Antibody Fv variants against an N-acetyltransferase domain-containing protein

The surface covered by this antibody Fv was a stretch of beta sheet on an N-acetyltransferase domain-containing protein, together with an adjoining loop and short pieces of helix. VL lay along one strand and reached a helix, while VH covered more of the sheet and the loop leading out of it. Structures and outcomes alike were computed by a model, not measured in an assay.

Target sequence: MTDGRGELIDKADENRFEQDFNSEGGAGQVWADYAVRGDARMILHVEADHALRGSGAAGRFMQALAERARETGMKLYPQCSYAVAWHKRHPDYDDVLA

Starting design: VH: QVQLQESGPGLVKPSETLSLTCTVSGFSVSEAIWHWVRQAPGKGLEWLGVIFIAGNTAYNTPFTSRLTISVDTSKNQFSLKLSSVTAADTAVYYCARLDPTTLEHWGQGTLVTVSS VL: EIVLTQSPDFQSVTPKEKVTITCRASQSVGTAVHWYQQKPDQSPKLLIKHTSVLQSGIPSRFSGSGSGTDFTLTINSLEAEDAATYYCQQYAYIPWTFGQGTKLEIK

Predicted complex (target, then binder):
Amino acid sequence: MTDGRGELIDKADENRFEQDFNSEGGAGQVWADYAVRGDARMILHVEADHALRGSGAAGRFMQALAERARETGMKLYPQCSYAVAWHKRHPDYDDVLA
Amino acid sequence: QVQLQESGPGLVKPSETLSLTCTVSGFSVSEAIWHWVRQAPGKGLEWLGVIFIAGNTAYNTPFTSRLTISVDTSKNQFSLKLSSVTAADTAVYYCARLDPTTLEHWGQGTLVTVSS
Amino acid sequence: EIVLTQSPDFQSVTPKEKVTITCRASQSVGTAVHWYQQKPDQSPKLLIKHTSVLQSGIPSRFSGSGSGTDFTLTINSLEAEDAATYYCQQYAYIPWTFGQGTKLEIK
């Protein structure tokens, strides 16, 4: 069961991952802009709609992205401050890092 | 408000190392992603490489063996070293900040001539 | 590596005419293309990001379109100040690459 969140979507033709969320502050999206380097996705930027700020949605997004990477064999390369910090706090996902 | 300024020798001899520094004002060098781009006289823009917040780098393919980009947080600077230069490395060199997927903040550029 | 080929290399244009610049990628880059303007002795300036999103402060006569391998920058009614060199850039794949440039001059 999703906890008020949609499916993580890879919009490959827009070079971004996105996911819908509902929170007490309202509905919105979190997304990550990426560039491709070999078999890795370089995560350049993570942003959440204003209604989701402070809700924990960005952290849940990062976990969903890491789990998708584990499931698919895709590698992630955190290259923005939020993504770098999130992965430093979650070393149990180091297996998905490029 | 954010300002970037390239500095370094304008003349470098063939086979030596070209060394440039970008001084950052109004923003912490440790909190962004930094690029070097160059432009040979009368030619187009050439992306050289990037240094990311975590300190890892990616370089354009022709430069992977010769290019080093690094950060000096104590001076709020980042730098470029290009080894074994030839006349083909004569260009205006620009430093730039990525924000968030675009190169929107650029230095003014500095010409480096490779000549005996 | 992704090669971006712009057309034309050079164009001499009359003010108020419509100008179209194309950028063709050697493989699909989706919509991950930016456009920059560069005037003599100046740093490049971002015009359009993500194929079609006009940057703040850029006149509405500029527009962008395309996807996959074919991209277009359009200036609907050219002004004298638009004389410059224009570059497309892809950011879908590292290394990032620029097109070779299109120089516009005023007749």

Numbering runs sequentially along each chain and follows no antibody scheme. Binder residues always carry VH or VL, and residues without that label belong to the target. Each round made one mutation in the running best and was compared with it.

Round 1 was VL G30A in CDR-L1, where the glycine only grazed the target's helical residue D13. For VL G30A, predicted binding to the target was lower, and the glycine stayed. The variant could not be placed reliably on the target, so there were no new contacts to interpret. The loop may have needed a backbone shape that glycine adopts easily, or lacked room for a methyl group.

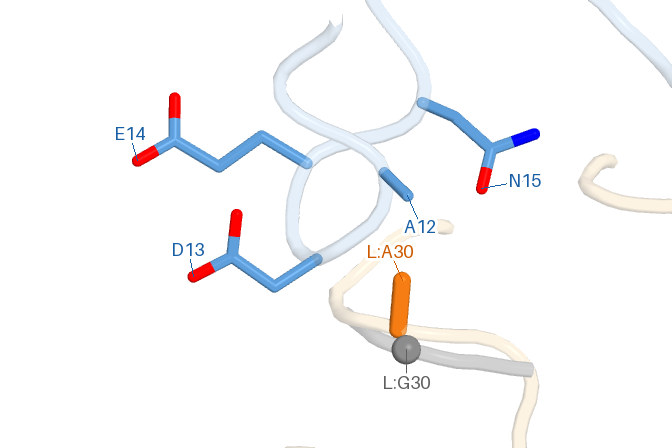
VL G30A near A12, D13, E14 and N15, with the old residue in gray, the new one in orange and target residues in blue. Each close-up shows one of several predicted models, with close polar atoms joined by dashes; the discussion ignores those that don't recur across predictions.

Round 2 was VL I94Y in CDR-L3. The isoleucine sat against A35, R37 and M42, and its backbone hydrogen bonded to the backbone of V36. The predicted verdict on this variant was a severely impaired binder, and it was dropped. The model gave no trustworthy arrangement for the complex. A plausible reading is that the long, rigid tyrosine could not fit a site suited to a compact aliphatic group without disturbing the backbone pairing.

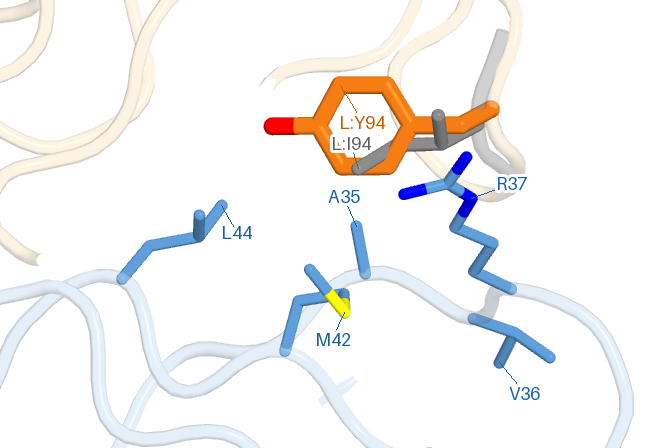
VL I94Y with target residues A35, V36, R37, M42 and L44.

Round 3 was VL T31N in CDR-L1. The threonine hydrogen bonded to the backbone of D13 through both its own backbone and its side chain. When VL T31N was introduced, the modelled complex was about as tight as before, so threonine was retained. Asparagine kept the backbone bond but lost the side-chain one, which suggests that the hydroxyl contributed little.

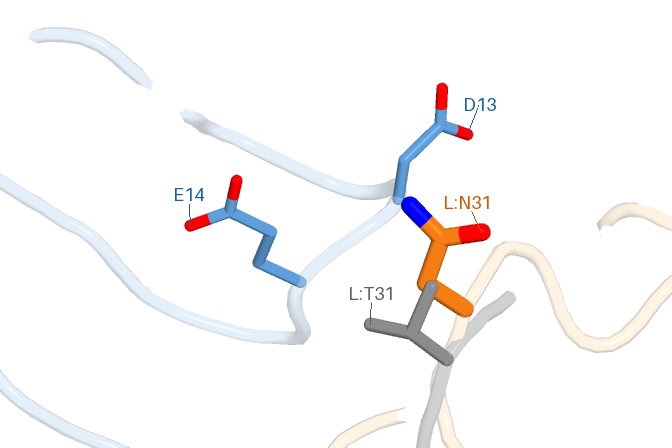
VL T31N beside target residues D13 and E14.

Round 4 was VH P100K in CDR-H3, where the proline rested against H45 in the target's sheet. For VH P100K, predicted binding was much higher, and this became the running best. Lysine kept the H45 contact and formed a salt bridge with E47, while VL A32 came to rest against N15. A long, positive side chain suits a spot next to a glutamate. Removing proline also frees the backbone, however, so this comparison alone could not assign the gain to charge.

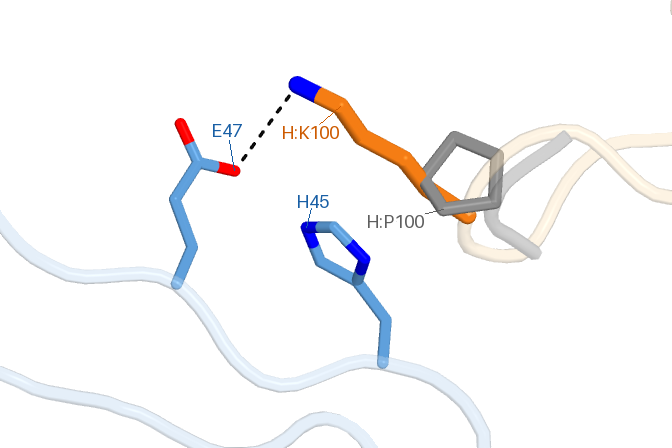
VH P100K with target residues H45 and E47.

Round 5 was VH I53V in CDR-H2. In the running best, the isoleucine lay against Q79, C80 and S81, where the target's loop enters a helix. The computed verdict was an improved binder, and valine was carried forward. It touched the same residues, so the contacts did not explain the gain. Valine keeps the beta branch while being one carbon smaller, and it may simply have fitted more comfortably.

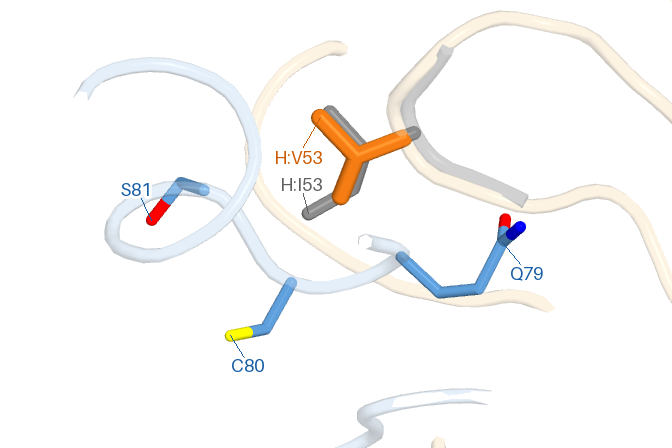
VH I53V against target residues Q79, C80 and S81.

Round 6 was VH F52G, next door in CDR-H2, where the phenyl ring leaned on M42 and Q79. With VH F52G introduced, the complex was predicted to be much tighter, and it became the running best. Glycine itself hardly reached Q79, but VH I33 now met C80, VH V50 met Q79 and VH A54 met V84. VH N56 gave up side-chain hydrogen bonds to Y77 and Q79. The ring had probably acted as a spacer, and removing it let the surrounding residues settle onto the target.

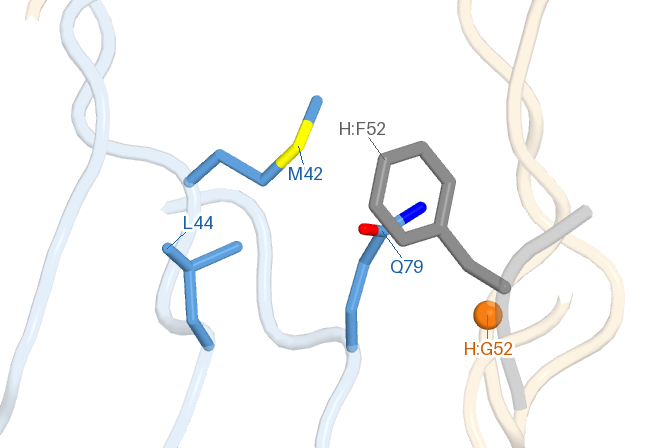
VH F52G with target residues M42, L44 and Q79.

Round 7 was VL Y93F in CDR-L3, where the tyrosine lay against V36. For VL Y93F, predicted binding held steady, and the running best kept tyrosine. Phenylalanine made the same contact with V36. The two side chains differ only by a hydroxyl, which was apparently unnecessary beside this nonpolar residue.

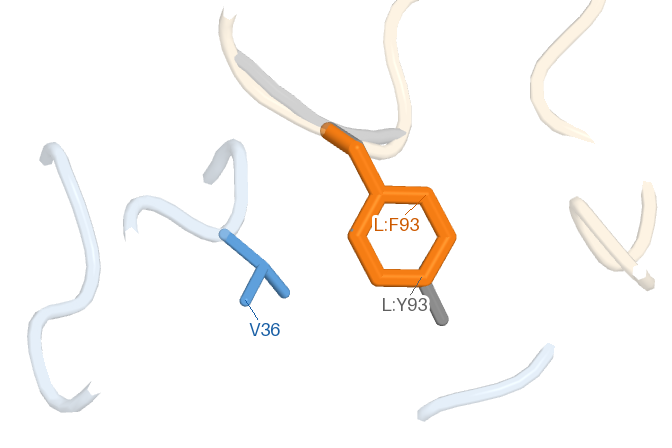
VL Y93F beside target residue V36.

Round 8 was VH E31S in CDR-H1, where the glutamate had only a glancing contact with S81. The model's verdict was an equivalent binder, and the mutation was not kept. Serine remained just as marginal to S81. Since both length and charge could be removed with little effect, this position probably lay outside the working part of the interface.

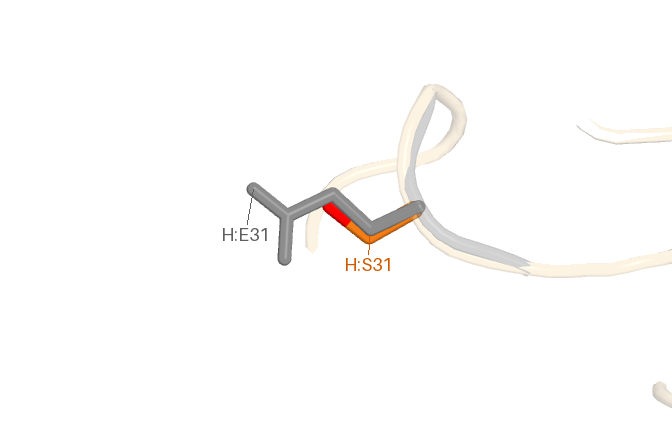
VH E31S, with no target residue near enough to be drawn.

Round 9 was VL A92F in CDR-L3. The alanine used its backbone to hydrogen bond with N15 and with the backbone of V36. When VL A92F went in, the predicted complex was essentially no different in strength, and alanine stayed. Phenylalanine preserved those bonds and added packing against N15 and V36. The position seemed to work mainly through its backbone, with room for a ring but no evident benefit from one.

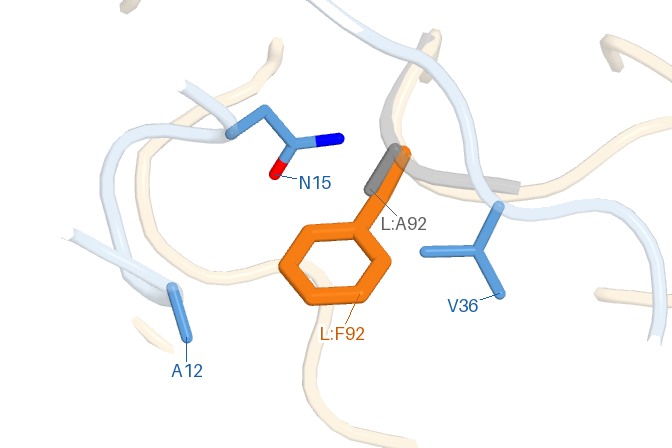
VL A92F with target residues A12, N15 and V36.

Round 10 was VH N56G in CDR-H2. The asparagine rested on Y77 and hydrogen bonded to the backbone of P78, while its own backbone bonded to Q79. For VH N56G, computed binding was about level, leaving the running best unchanged. Glycine only brushed Y77 and Q79. Nearby, VH A58 gained contact with M42, and VH V50 lost contact with Q79. The changes may have offset each other, or the hydrogen bonds may have been worth little more than bonds to water.

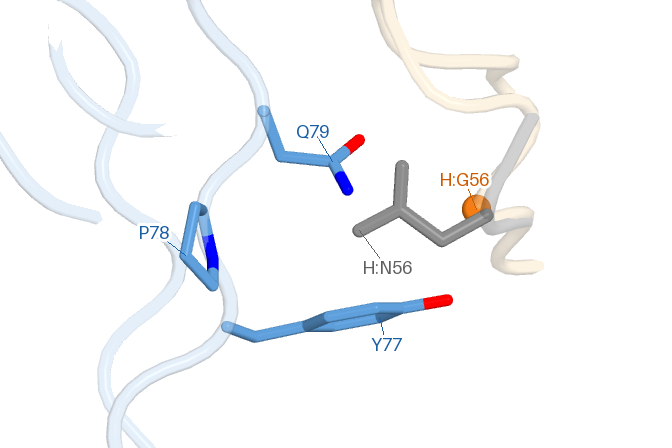
VH N56G near target residues Y77, P78 and Q79.

Round 11 was VH K100Q, replacing the CDR-H3 lysine that lay against H45 and paired with E47. The verdict on this variant was a predicted equivalent binder, and lysine was retained. Glutamine kept the H45 contact without the salt bridge. That argues against charge as the main source of the gain in round 4. More likely, what mattered was exchanging proline for a flexible residue that could still lie along H45.

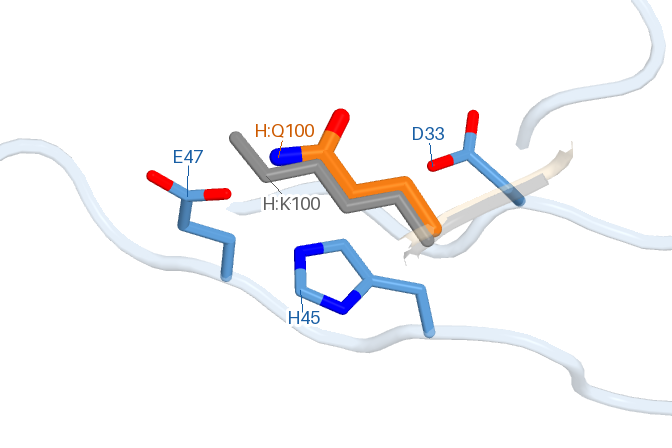
VH K100Q with target residues D33, H45 and E47.

Round 12 was VH K100R, again starting from the lysine in contact with H45 and E47. With arginine introduced, the modelled complex was neither clearly tighter nor weaker, so lysine stayed. Arginine reproduced both the packing on H45 and the salt bridge to E47. Lysine, glutamine and arginine thus performed alike, consistent with a site that accepted long polar side chains and cared little about the end group.

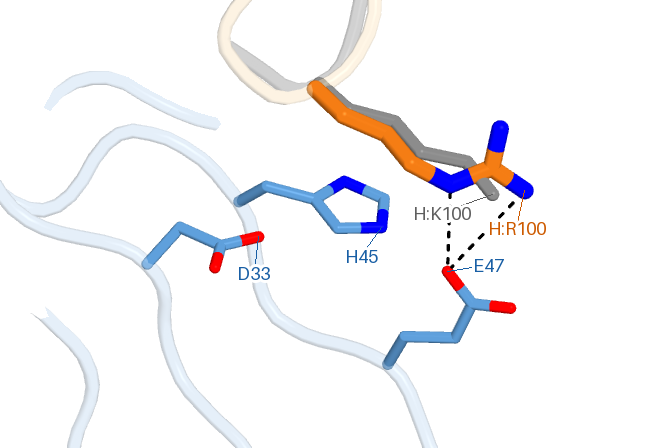
VH K100R with target residues D33, H45 and E47.

Round 13 was VH V53L in CDR-H2. By now the valine touched Q79, C80, S81 and V84, and shared a backbone hydrogen bond with Q79. For VH V53L, predicted binding was lower, and valine remained. Leucine held the backbone bond and the contacts with C80 and S81, but no longer packed against Q79 or V84. Valine had outperformed both isoleucine and leucine, albeit in different backgrounds, which points to a preference for compact shape over extra hydrophobic bulk.

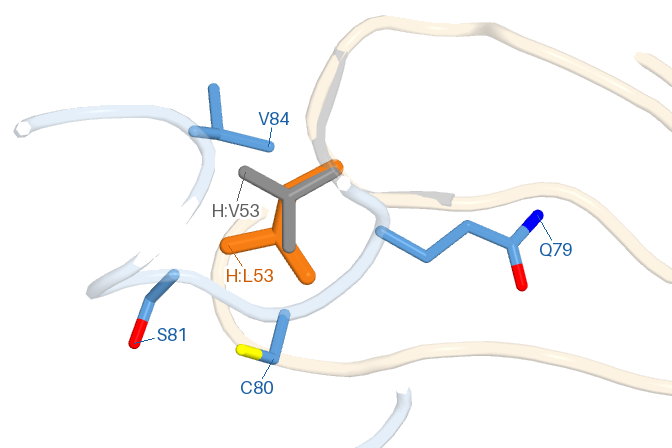
VH V53L with target residues Q79, C80, S81 and V84.

Round 14 was VH I33F in CDR-H1, where the isoleucine bridged L44 in the sheet and Q79 and C80 in the loop. The computed verdict was a badly impaired binder, and the mutation was discarded. Phenylalanine still touched Q79 and C80 but lost L44. VH V50 and VH V53 also lost their packing on Q79, and the backbone bond between VH V53 and Q79 disappeared. The ring probably wedged CDR-H2 away from the target's loop.

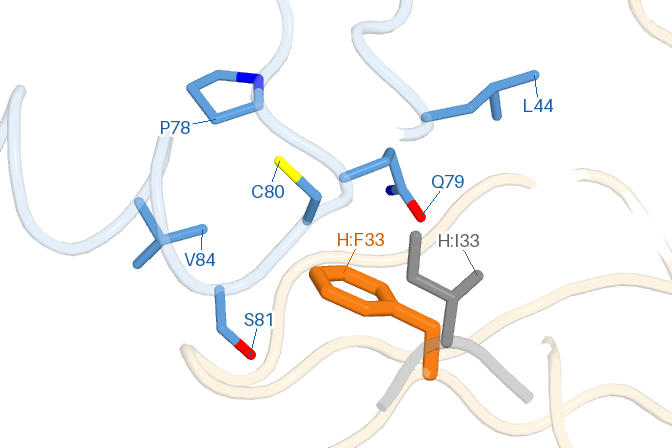
VH I33F among target residues L44, P78, Q79, C80, S81 and V84.

Round 15 was VL Y91I in CDR-L3. The tyrosine skirted E14, N15, Y34, A35 and L44 without pressing on any of them. When VL Y91I was introduced, the complex was expected to be about as tight, and tyrosine was kept. Isoleucine made only faint contact with Y34 and A35. Despite its many neighbors, the tyrosine had apparently supplied little that a smaller hydrophobic residue could not.

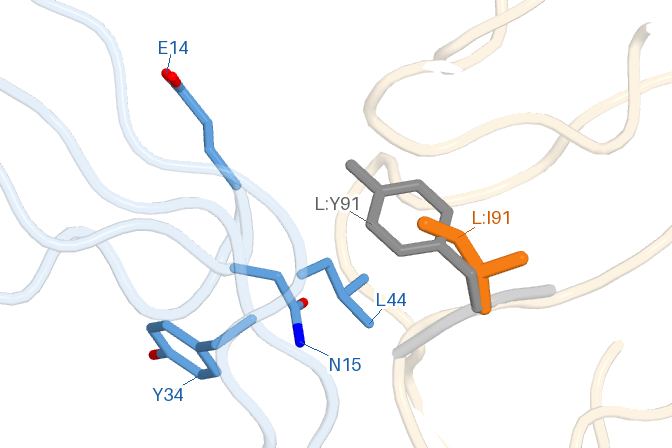
VL Y91I near target residues E14, N15, Y34 and L44.

Round 16 was VL A92L, at the CDR-L3 alanine whose backbone bonded to N15 and V36. For VL A92L, predicted binding was steady, and alanine again stayed. Leucine lay against N15 and V36 and kept the backbone bond to V36, but lost the bond to N15. New packing appeared between VH A58 and M42, VL Y91 and N15, and VL I94 and V36. As with phenylalanine, added contact brought no clear gain, so the V36 backbone pairing common to all three residues was probably what counted.

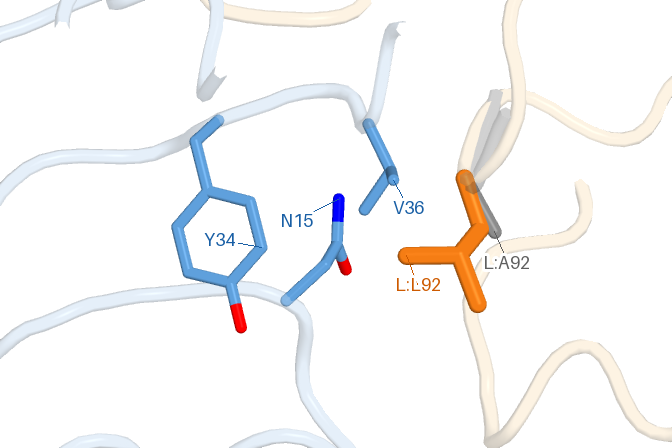
VL A92L with target residues N15, Y34 and V36.

Round 17 was VH G52L in CDR-H2, where the glycine scarcely touched Q79. The predicted verdict was a greatly impaired binder, and glycine was retained. Leucine pressed on M42 and Q79, as phenylalanine had, while VH I33 lost L44 and C80 and VH V50 lost Q79. An aromatic and an aliphatic side chain had therefore both fared far worse than glycine. This supports the idea that bulk here made its own contacts at the expense of more valuable ones nearby.

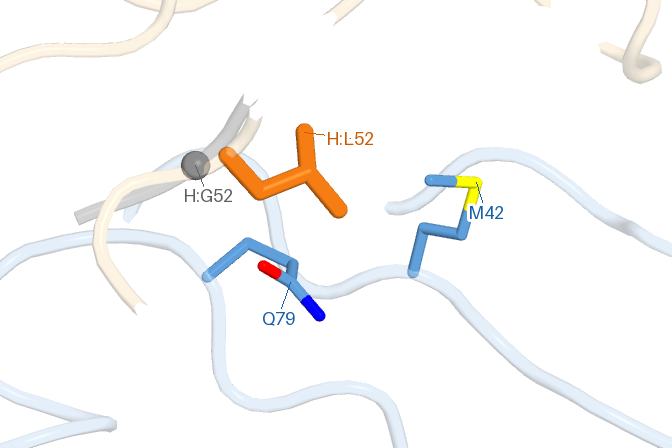
VH G52L with target residues M42 and Q79.

The best design of the series carried VH F52G, VH I53V and VH P100K, with VL unchanged. It was predicted to bind far better than the starting design, and its interface was modelled with confidence.

Final design: VH: QVQLQESGPGLVKPSETLSLTCTVSGFSVSEAIWHWVRQAPGKGLEWLGVIGVAGNTAYNTPFTSRLTISVDTSKNQFSLKLSSVTAADTAVYYCARLDKTTLEHWGQGTLVTVSS VL: EIVLTQSPDFQSVTPKEKVTITCRASQSVGTAVHWYQQKPDQSPKLLIKHTSVLQSGIPSRFSGSGSGTDFTLTINSLEAEDAATYYCQQYAYIPWTFGQGTKLEIK

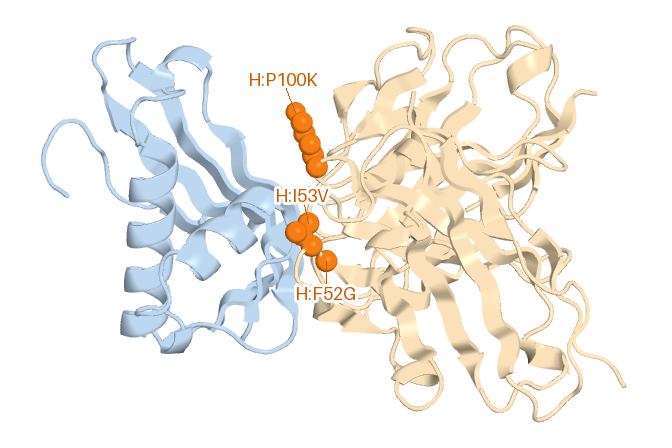
The whole final complex, with the target in pale blue, the binder in pale orange and the side chains that differ from the start as orange spheres.

The predictions favored a binder whose VH sat close against Q79, C80 and the helix that follows. That meant glycine at VH 52, a compact valine at VH 53 with its backbone bonded to Q79, and isoleucine at VH 33 reaching across to L44. At VH 100 they favored a long, flexible side chain against H45, with lysine, arginine and glutamine all serving and the salt bridge to E47 optional.

On the VL side, the favored designs paired the backbones of VL 92 and VL 94 with V36, set isoleucine at VL 94 against A35, R37 and M42, and kept glycine at VL 30. The substitutions tried at VL 31, VL 91, VL 92, VL 93, VH 31 and VH 56 made little difference. VH L98 and VL W96 on L44, and VH T101 on D33, also belonged to the modelled interface but were never varied. The predictions disfavored proline at VH 100, alanine at VL 30, aromatic rings at VH 33 and VL 94, larger aliphatic residues at VH 53, and bulk at VH 52, even where that bulk made contacts of its own.